Designing a minibinder against Mycobacterium tuberculosis Rv2179c

The starting design is a 71-residue minibinder that lays its strands and nearby loops across a proline-rich surface of its target, the 3'-5' exoribonuclease Rv2179c from Mycobacterium tuberculosis.

Target sequence: MRYFYDTEFIEDGHTIELISIGVVAEDGREYYAVSTEFDPERAGSWVRTHVLPKLPPPASQLWRSRQQIRLDLEEFLRIDGTDSIELWAWVGAYDHVALCQLWGPMTALPPTVPRFTRELRQLWEDRGCPRMPPRPRDVHDALVDARDQLRRFRLITSTDDAGRGAAR

Starting binder: QRYTILKLANGRLLVWDAAGNFVAALFADNDDDGDGDDDDTHPGVIFPGSIPRPQRRAAIRYLLRDHGLKR

Co-folded model of the target and the binder:
Amino acid sequence: MRYFYDTEFIEDGHTIELISIGVVAEDGREYYAVSTEFDPERAGSWVRTHVLPKLPPPASQLWRSRQQIRLDLEEFLRIDGTDSIELWAWVGAYDHVALCQLWGPMTALPPTVPRFTRELRQLWEDRGCPRMPPRPRDVHDALVDARDQLRRFRLITSTDDAGRGAAR
Amino acid sequence: QRYTILKLANGRLLVWDAAGNFVAALFADNDDDGDGDDDDTHPGVIFPGSIPRPQRRAAIRYLLRDHGLKR
């Protein structure tokens, strides 16, 4: 099963601190959570302006501890199932760290969870940079971004059948 | 006005208005660095850059009254 994910986080050049995670499965399942454990005082001006205003109110039950997010993701990714798991992200180096830190060190990842996130930008470049629809304006919501990644994946892989860029 | 408040694990507060719009994050233990006469700023409160001045004032008054924000 392919999973597309995005995160919002605080980073300071030393550490990455998860704010929120959105995951979309290719079968249409979706997951979204916001961590109760980040420190908004550590947030720089970008995060304060573009990320914090998009956070959902507490009544939505989307606010979870890091432990609960980890347990939710183990269920959502079906880590005890028979299907292989593929993780995909756009420019996903920091997203991969933020995700893996939910289990602690890399050696604590469940055996079925990949130690490798596949890079959607690399796939896009390998396919000749096919034209993509513009991203939704001012999007700093991890679930919205995860949905957009699945949409982009489908467009990139569909161009294999269309064969060529607009120059043809 | 009615606000919704979430307490993070580290004790910081996040604040939303009655319509569900994010308004502020609260640092209960920050020093006062303000110009004492501004009613739309407080050193213990972060507002996103787009929050209008009247709404900042209302949030500060609410937090000073009921939620442990200090002058």
């Amino acid at each position: 099963m392919r999973y597309f994910y995005d995160t919002e986080f605080i980073e300071d050049g030393h550490t990455i601190e998860l704010i929120s995670i959105g995951v979309v499965a290719e079968d249409g399942r979706e997951y979204y959570a916001v961590s109760t454990e980040f420190d908004p005082e550590r947030a720089g001006s970008w995060v304060r302006t573009h990320v914090l205003p998009k956070l959902p109110p507490p009544a939505s039950q989307l606010w979870r501890s890091r432990q609960q997010i980890r347990l939710d993701l183990e269920e959502f990714l079906r880590i005890d199932g028979t299907d292989s798991i593929e993780l995909w992200a756009w420019v996903g180096a920091y997203d991969h760290v933020a995700l893996c830190q939910l289990w602690g060190p890399m050696t604590a990842l469940p055996p079925t969870v990949p130690r490798f996130t596949r890079e959607l930008r690399q796939l896009w470049e390998d396919r000749g940079c096919p034209r993509m629809p513009p991203r939704p304006r001012d999007v700093h919501d991890a679930l919205v971004d995860a949905r957009d990644q699945l949409r982009r994946f489908r467009l990139i892989t569909s161009t294999d059948d269309a064969g060529r860029g607009a120059a043809r | 006005q009615r606000y919704t408040i979430l307490k993070l694990a580290n004790g910081r507060l996040l604040v939303w208005d009655a319509a569900g719009n994010f308004v502020a994050a609260l640092f209960a233990d920050n020093d006062d660095d303000g110009d004492g006469d501004d009613d739309d700023t407080h050193p213990g409160v972060i507002f996103p850059g787009s929050i209008p001045r009247p709404q900042r004032r209302a949030a500060i008054r609410y937090l000073l009254r009921d939620h442990g924000l200090k002058r």

Binder residues L6, L8, L14 and W16 gather around the target's W63. W16 also lies along the target's P56, P57 and P58 and hydrogen-bonds to the backbone of its L55. The binder's A9, N10 and R12 meet the acidic target stretch from T36 to E41, while its F22, I46 and P48 rest against helical target residues from R48 to P53.

All structures here, and all judgments of whether a mutation strengthens, weakens or maintains binding, come from computation rather than measurement. Each step is made on the best design so far, called the working design, and compared with it.

Q: What happens when the binder's first strand takes I5->A?

A: Predicted binding is about the same, and the mutation is not kept. Isoleucine and alanine both only graze the target's P58, so the shorter side chain has little contact to lose.

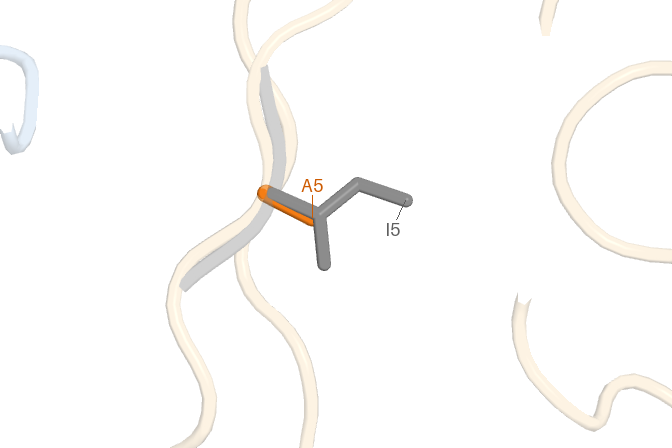
I5->A, with the old side chain gray and the new one orange; target residues, blue in close-ups, are too distant to appear here. Here and below, any dashes link polar atoms that lie close in one sampled model; only those that persist from model to model count as bonds in the text.

Q: How does the design respond to G49->P in a binder loop?

A: It becomes a far better predicted binder, and this variant is now the working design. Glycine has no lasting contact with the target, whereas proline rests against the target's T49. Proline also restricts backbone motion, so the gain may reflect both the added contact and a steadier loop.

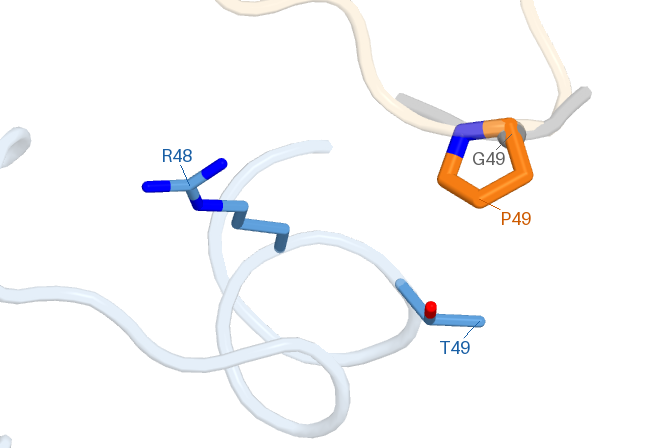
G49->P beside the target's R48 and T49.

Q: What does F22->Y, which adds a hydroxyl to an aromatic ring in a binder loop, do?

A: Computed binding goes down, so F22 stays. Either ring lies against the target's L52 and P53, and these unchanged contacts do not explain the drop.

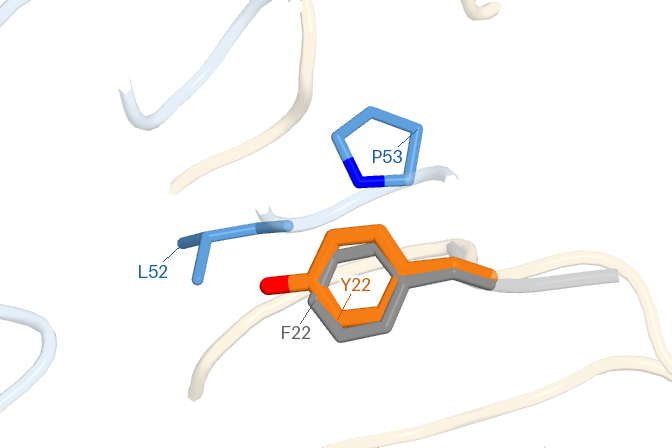
F22->Y with the target's L52 and P53.

Q: How does A9->H fare, in the loop after the binder's first strand?

A: It comes out roughly level in the prediction and is set aside. Histidine keeps alanine's backbone-to-backbone hydrogen bond with the target's T36 and its contact with E37, and adds further hydrogen bonding to T36. Such bonds may give little net benefit because they replace bonds to water.

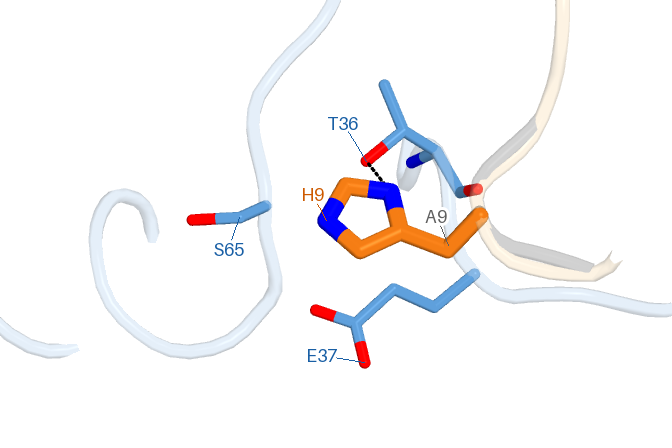
A9->H near the target's T36, E37 and S65.

Q: What is the effect of R12->S on the binder's second strand?

A: It is predicted to boost binding and joins the working design. Arginine forms salt bridges with the target's D39 and E41 and touches P40. Serine keeps only the P40 contact, while the binder's L8 now reaches the target's F38. Exposed salt bridges often contribute little, and a smaller residue may let the strands settle more closely.

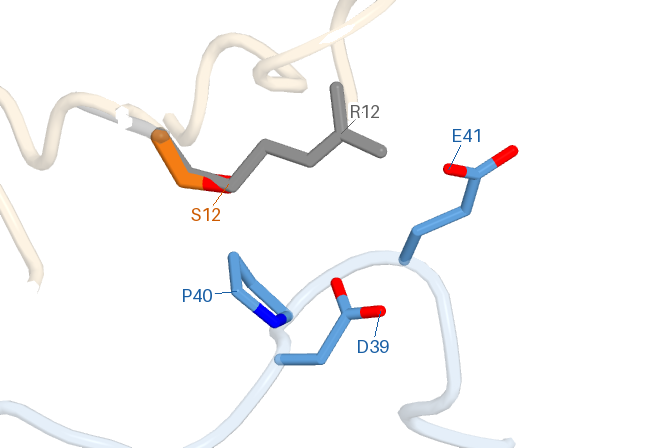
R12->S facing the target's D39, P40 and E41.

Q: What if I46->D puts a negative charge in a binder loop?

A: Computed binding holds steady, and I46 remains. A salt bridge with the target's R48 replaces isoleucine's nonpolar contact there. The binder's F27 also reaches R48, but its W16 and A25 stop nestling against the target's L55 and P40, respectively. The gains and losses may cancel.

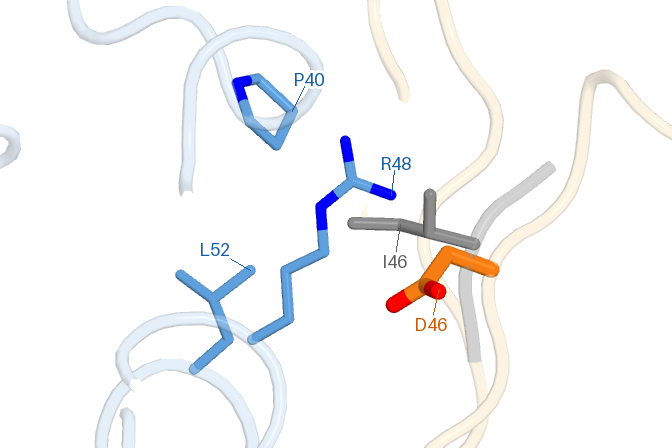
I46->D with the target's P40, R48 and L52.

Q: What comes of pairing N10->Y in a binder loop with W16->V on the second strand?

A: The result is a far poorer predicted binder, and neither mutation is kept. Beforehand, N10 hydrogen-bonds to the target's D39, and W16 spans the target's L55 to P58 and W63. Afterward, the binder cannot be placed reliably, so its new contacts are unknown. Valine lacks tryptophan's broad ring and side-chain hydrogen-bond donor, which is a plausible cause, although the two mutations are not separated here.

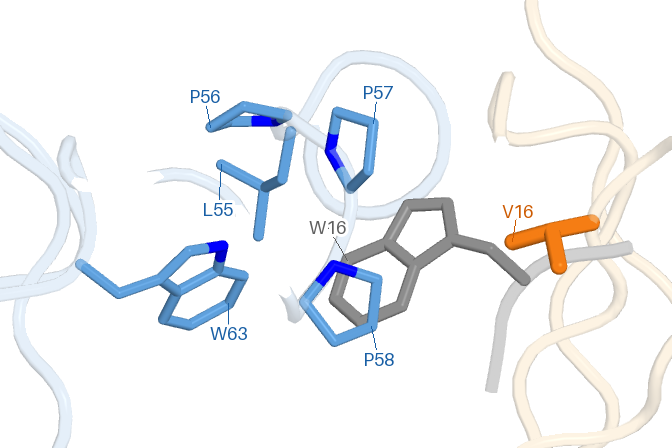
W16->V with the target's L55, P56, P57, P58 and W63.

Q: How does F22->Y behave now that the binder carries S12?

A: It is computed to be about neutral and is not adopted. Tyrosine again meets the target's L52 and P53 as phenylalanine does, while the binder's W16 loses its close fit to the target's L55. The same mutation was unfavorable earlier, so its predicted effect seems to depend on the surrounding sequence.

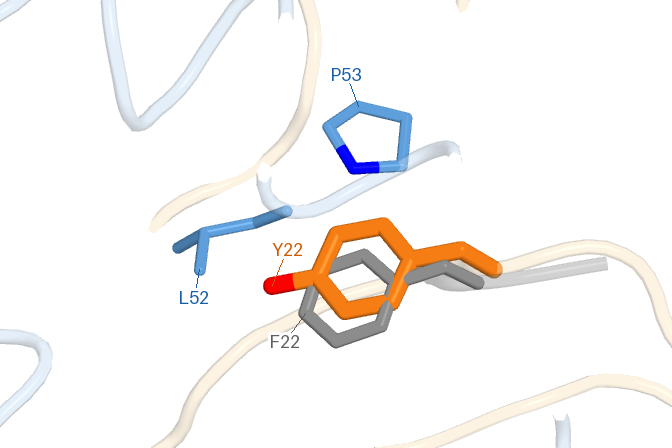
F22->Y alongside the target's L52 and P53.

Q: And what does I5->A do with the binder's P49 and S12 in place?

A: Predicted binding again hardly moves, so I5 stays. Both residues only brush the target's P58, which suggests that this position is peripheral. The binder's W16 eases away from the target's L55 without evident cost.

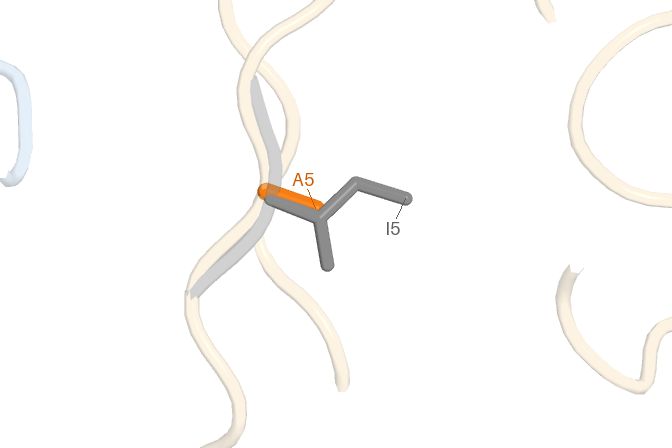
I5->A, with no target residue near enough to be drawn.

Q: What follows from A28->P, a proline in another binder loop?

A: The variant ties with the working design in the prediction and is dropped. Neither residue engages the target consistently. Unlike the proline at binder position 49, this one brings no new contact, which may account for the difference.

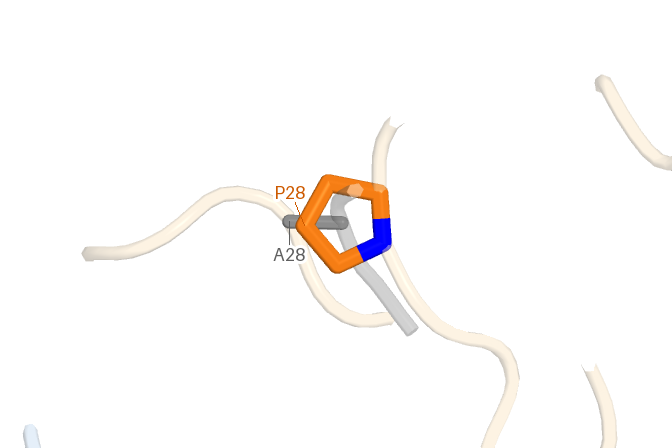
A28->P, with no target residue within drawing range.

Q: How do T4->L and W16->V, on the binder's first and second strands, perform together?

A: They are predicted to diminish binding greatly, and both are discarded. T4 and W16 originally share the target's P58, but the variant has no trustworthy placement from which to read contacts. Both steps containing W16->V fall far behind, which points toward the lost tryptophan, though that mutation is never tested alone.

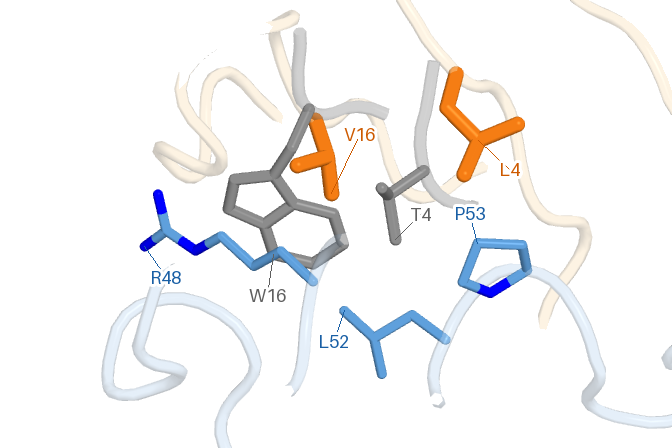
W16->V and T4->L, with the old binder laid onto the new pose and the target's R48, L52 and P53 drawn.

Q: What about combining the binder loop mutations A9->N and I46->Y?

A: Computed binding is essentially unchanged, and the pair is not carried forward. Asparagine preserves the backbone bond to the target's T36 and adds hydrogen bonding to the same residue. Tyrosine leans on the target's R48, as isoleucine does, and also bonds to its backbone. Meanwhile the binder's A25 and P49 lose touch with the target's P40 and T49, respectively, perhaps offsetting these additions.

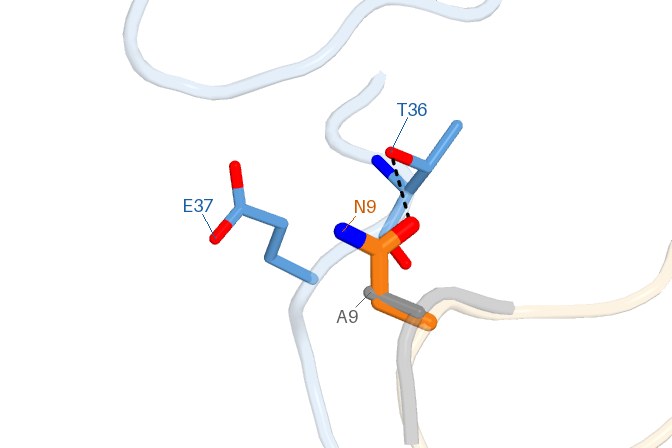
A9->N next to the target's T36 and E37.

Q: Where do N10->K and I46->W, also in binder loops, leave the design?

A: It is about as good a predicted binder as before, so the working design stands. Lysine trades the hydrogen bond to the target's D39 for simple contact and forms a salt bridge with the target's E17. Tryptophan spreads beyond the target's R48 to T49, L52 and P53. However, the binder's W16, A25 and P49 each give up some contact, so the larger ring may redistribute the interface more than improve it.

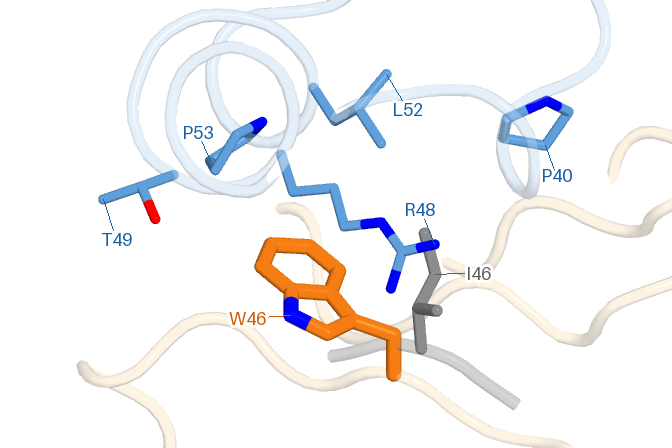
I46->W among the target's P40, R48, T49, L52 and P53.

Q: What happens when the binder receives F22->Y and I46->D together?

A: The pair comes out slightly ahead in the prediction, and both enter the working design. Tyrosine keeps the ring against the target's L52 and P53. Aspartate both lies against the target's R48 and forms a salt bridge with it, while the binder's W16 fits less closely to the target's L55. Neither mutation helps alone on this background, so the small gain may depend on the combination.

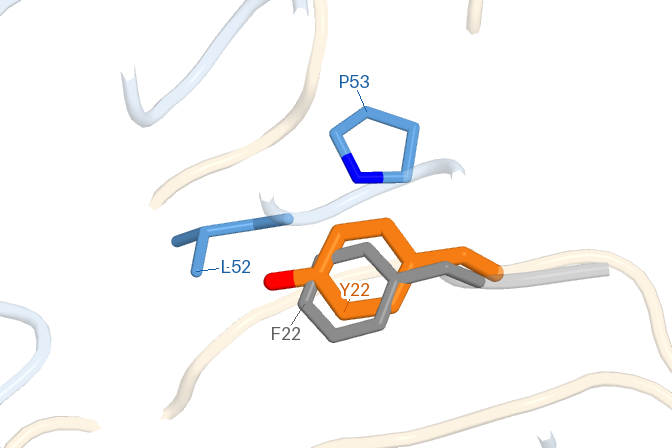
F22->Y shown with the target's L52 and P53.

Q: What does I60->L do in the binder's helix?

A: Computed binding stays about where it was, and I60 is retained. Neither side chain holds a contact with the target, and swapping similar nonpolar residues probably disturbs little.

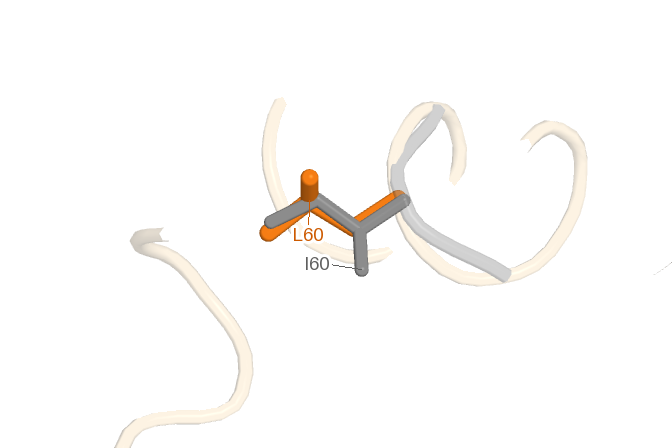
I60->L, with no target residue close enough to show.

The best design overall carries R12->S, F22->Y, I46->D and G49->P. It is a far better predicted binder than the start, although its modelled interface is only moderately certain.

Final binder: QRYTILKLANGSLLVWDAAGNYVAALFADNDDDGDGDDDDTHPGVDFPPSIPRPQRRAAIRYLLRDHGLKR

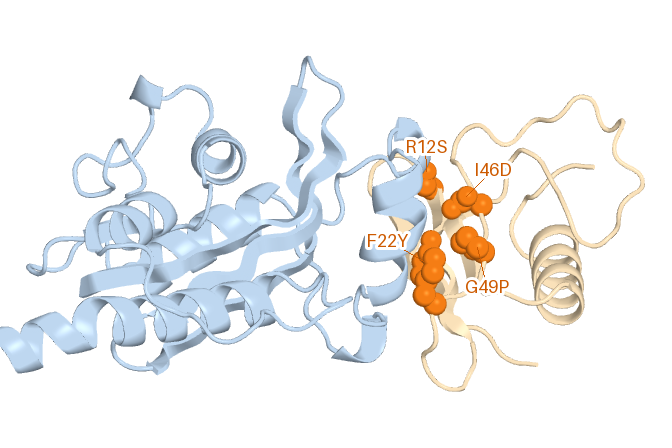
The whole final complex, with the target pale blue, the binder pale orange and the side chains that differ from the start as orange spheres.

Against this target, the predictions favor a nonpolar strand face, with leucines at binder positions 6, 8 and 14 around the target's W63 and tryptophan at 16 along its run of prolines. The leucines are never varied, so their role is inferred from contacts. The clearest gains come from proline at binder position 49, against the target's T49, and from a small serine in place of arginine at 12, beside the target's P40.

At the edges, the predictions slightly favor binder Y22 over the target's L52 and P53 when paired with binder D46 near its R48. Binder position 46 otherwise tolerates varied side chains, as does position 9, whose backbone bond to the target's T36 persists with each replacement. The predictions argue against shrinking the binder's W16, and against assuming that extra hydrogen bonds, salt bridges or bulk will improve the fit.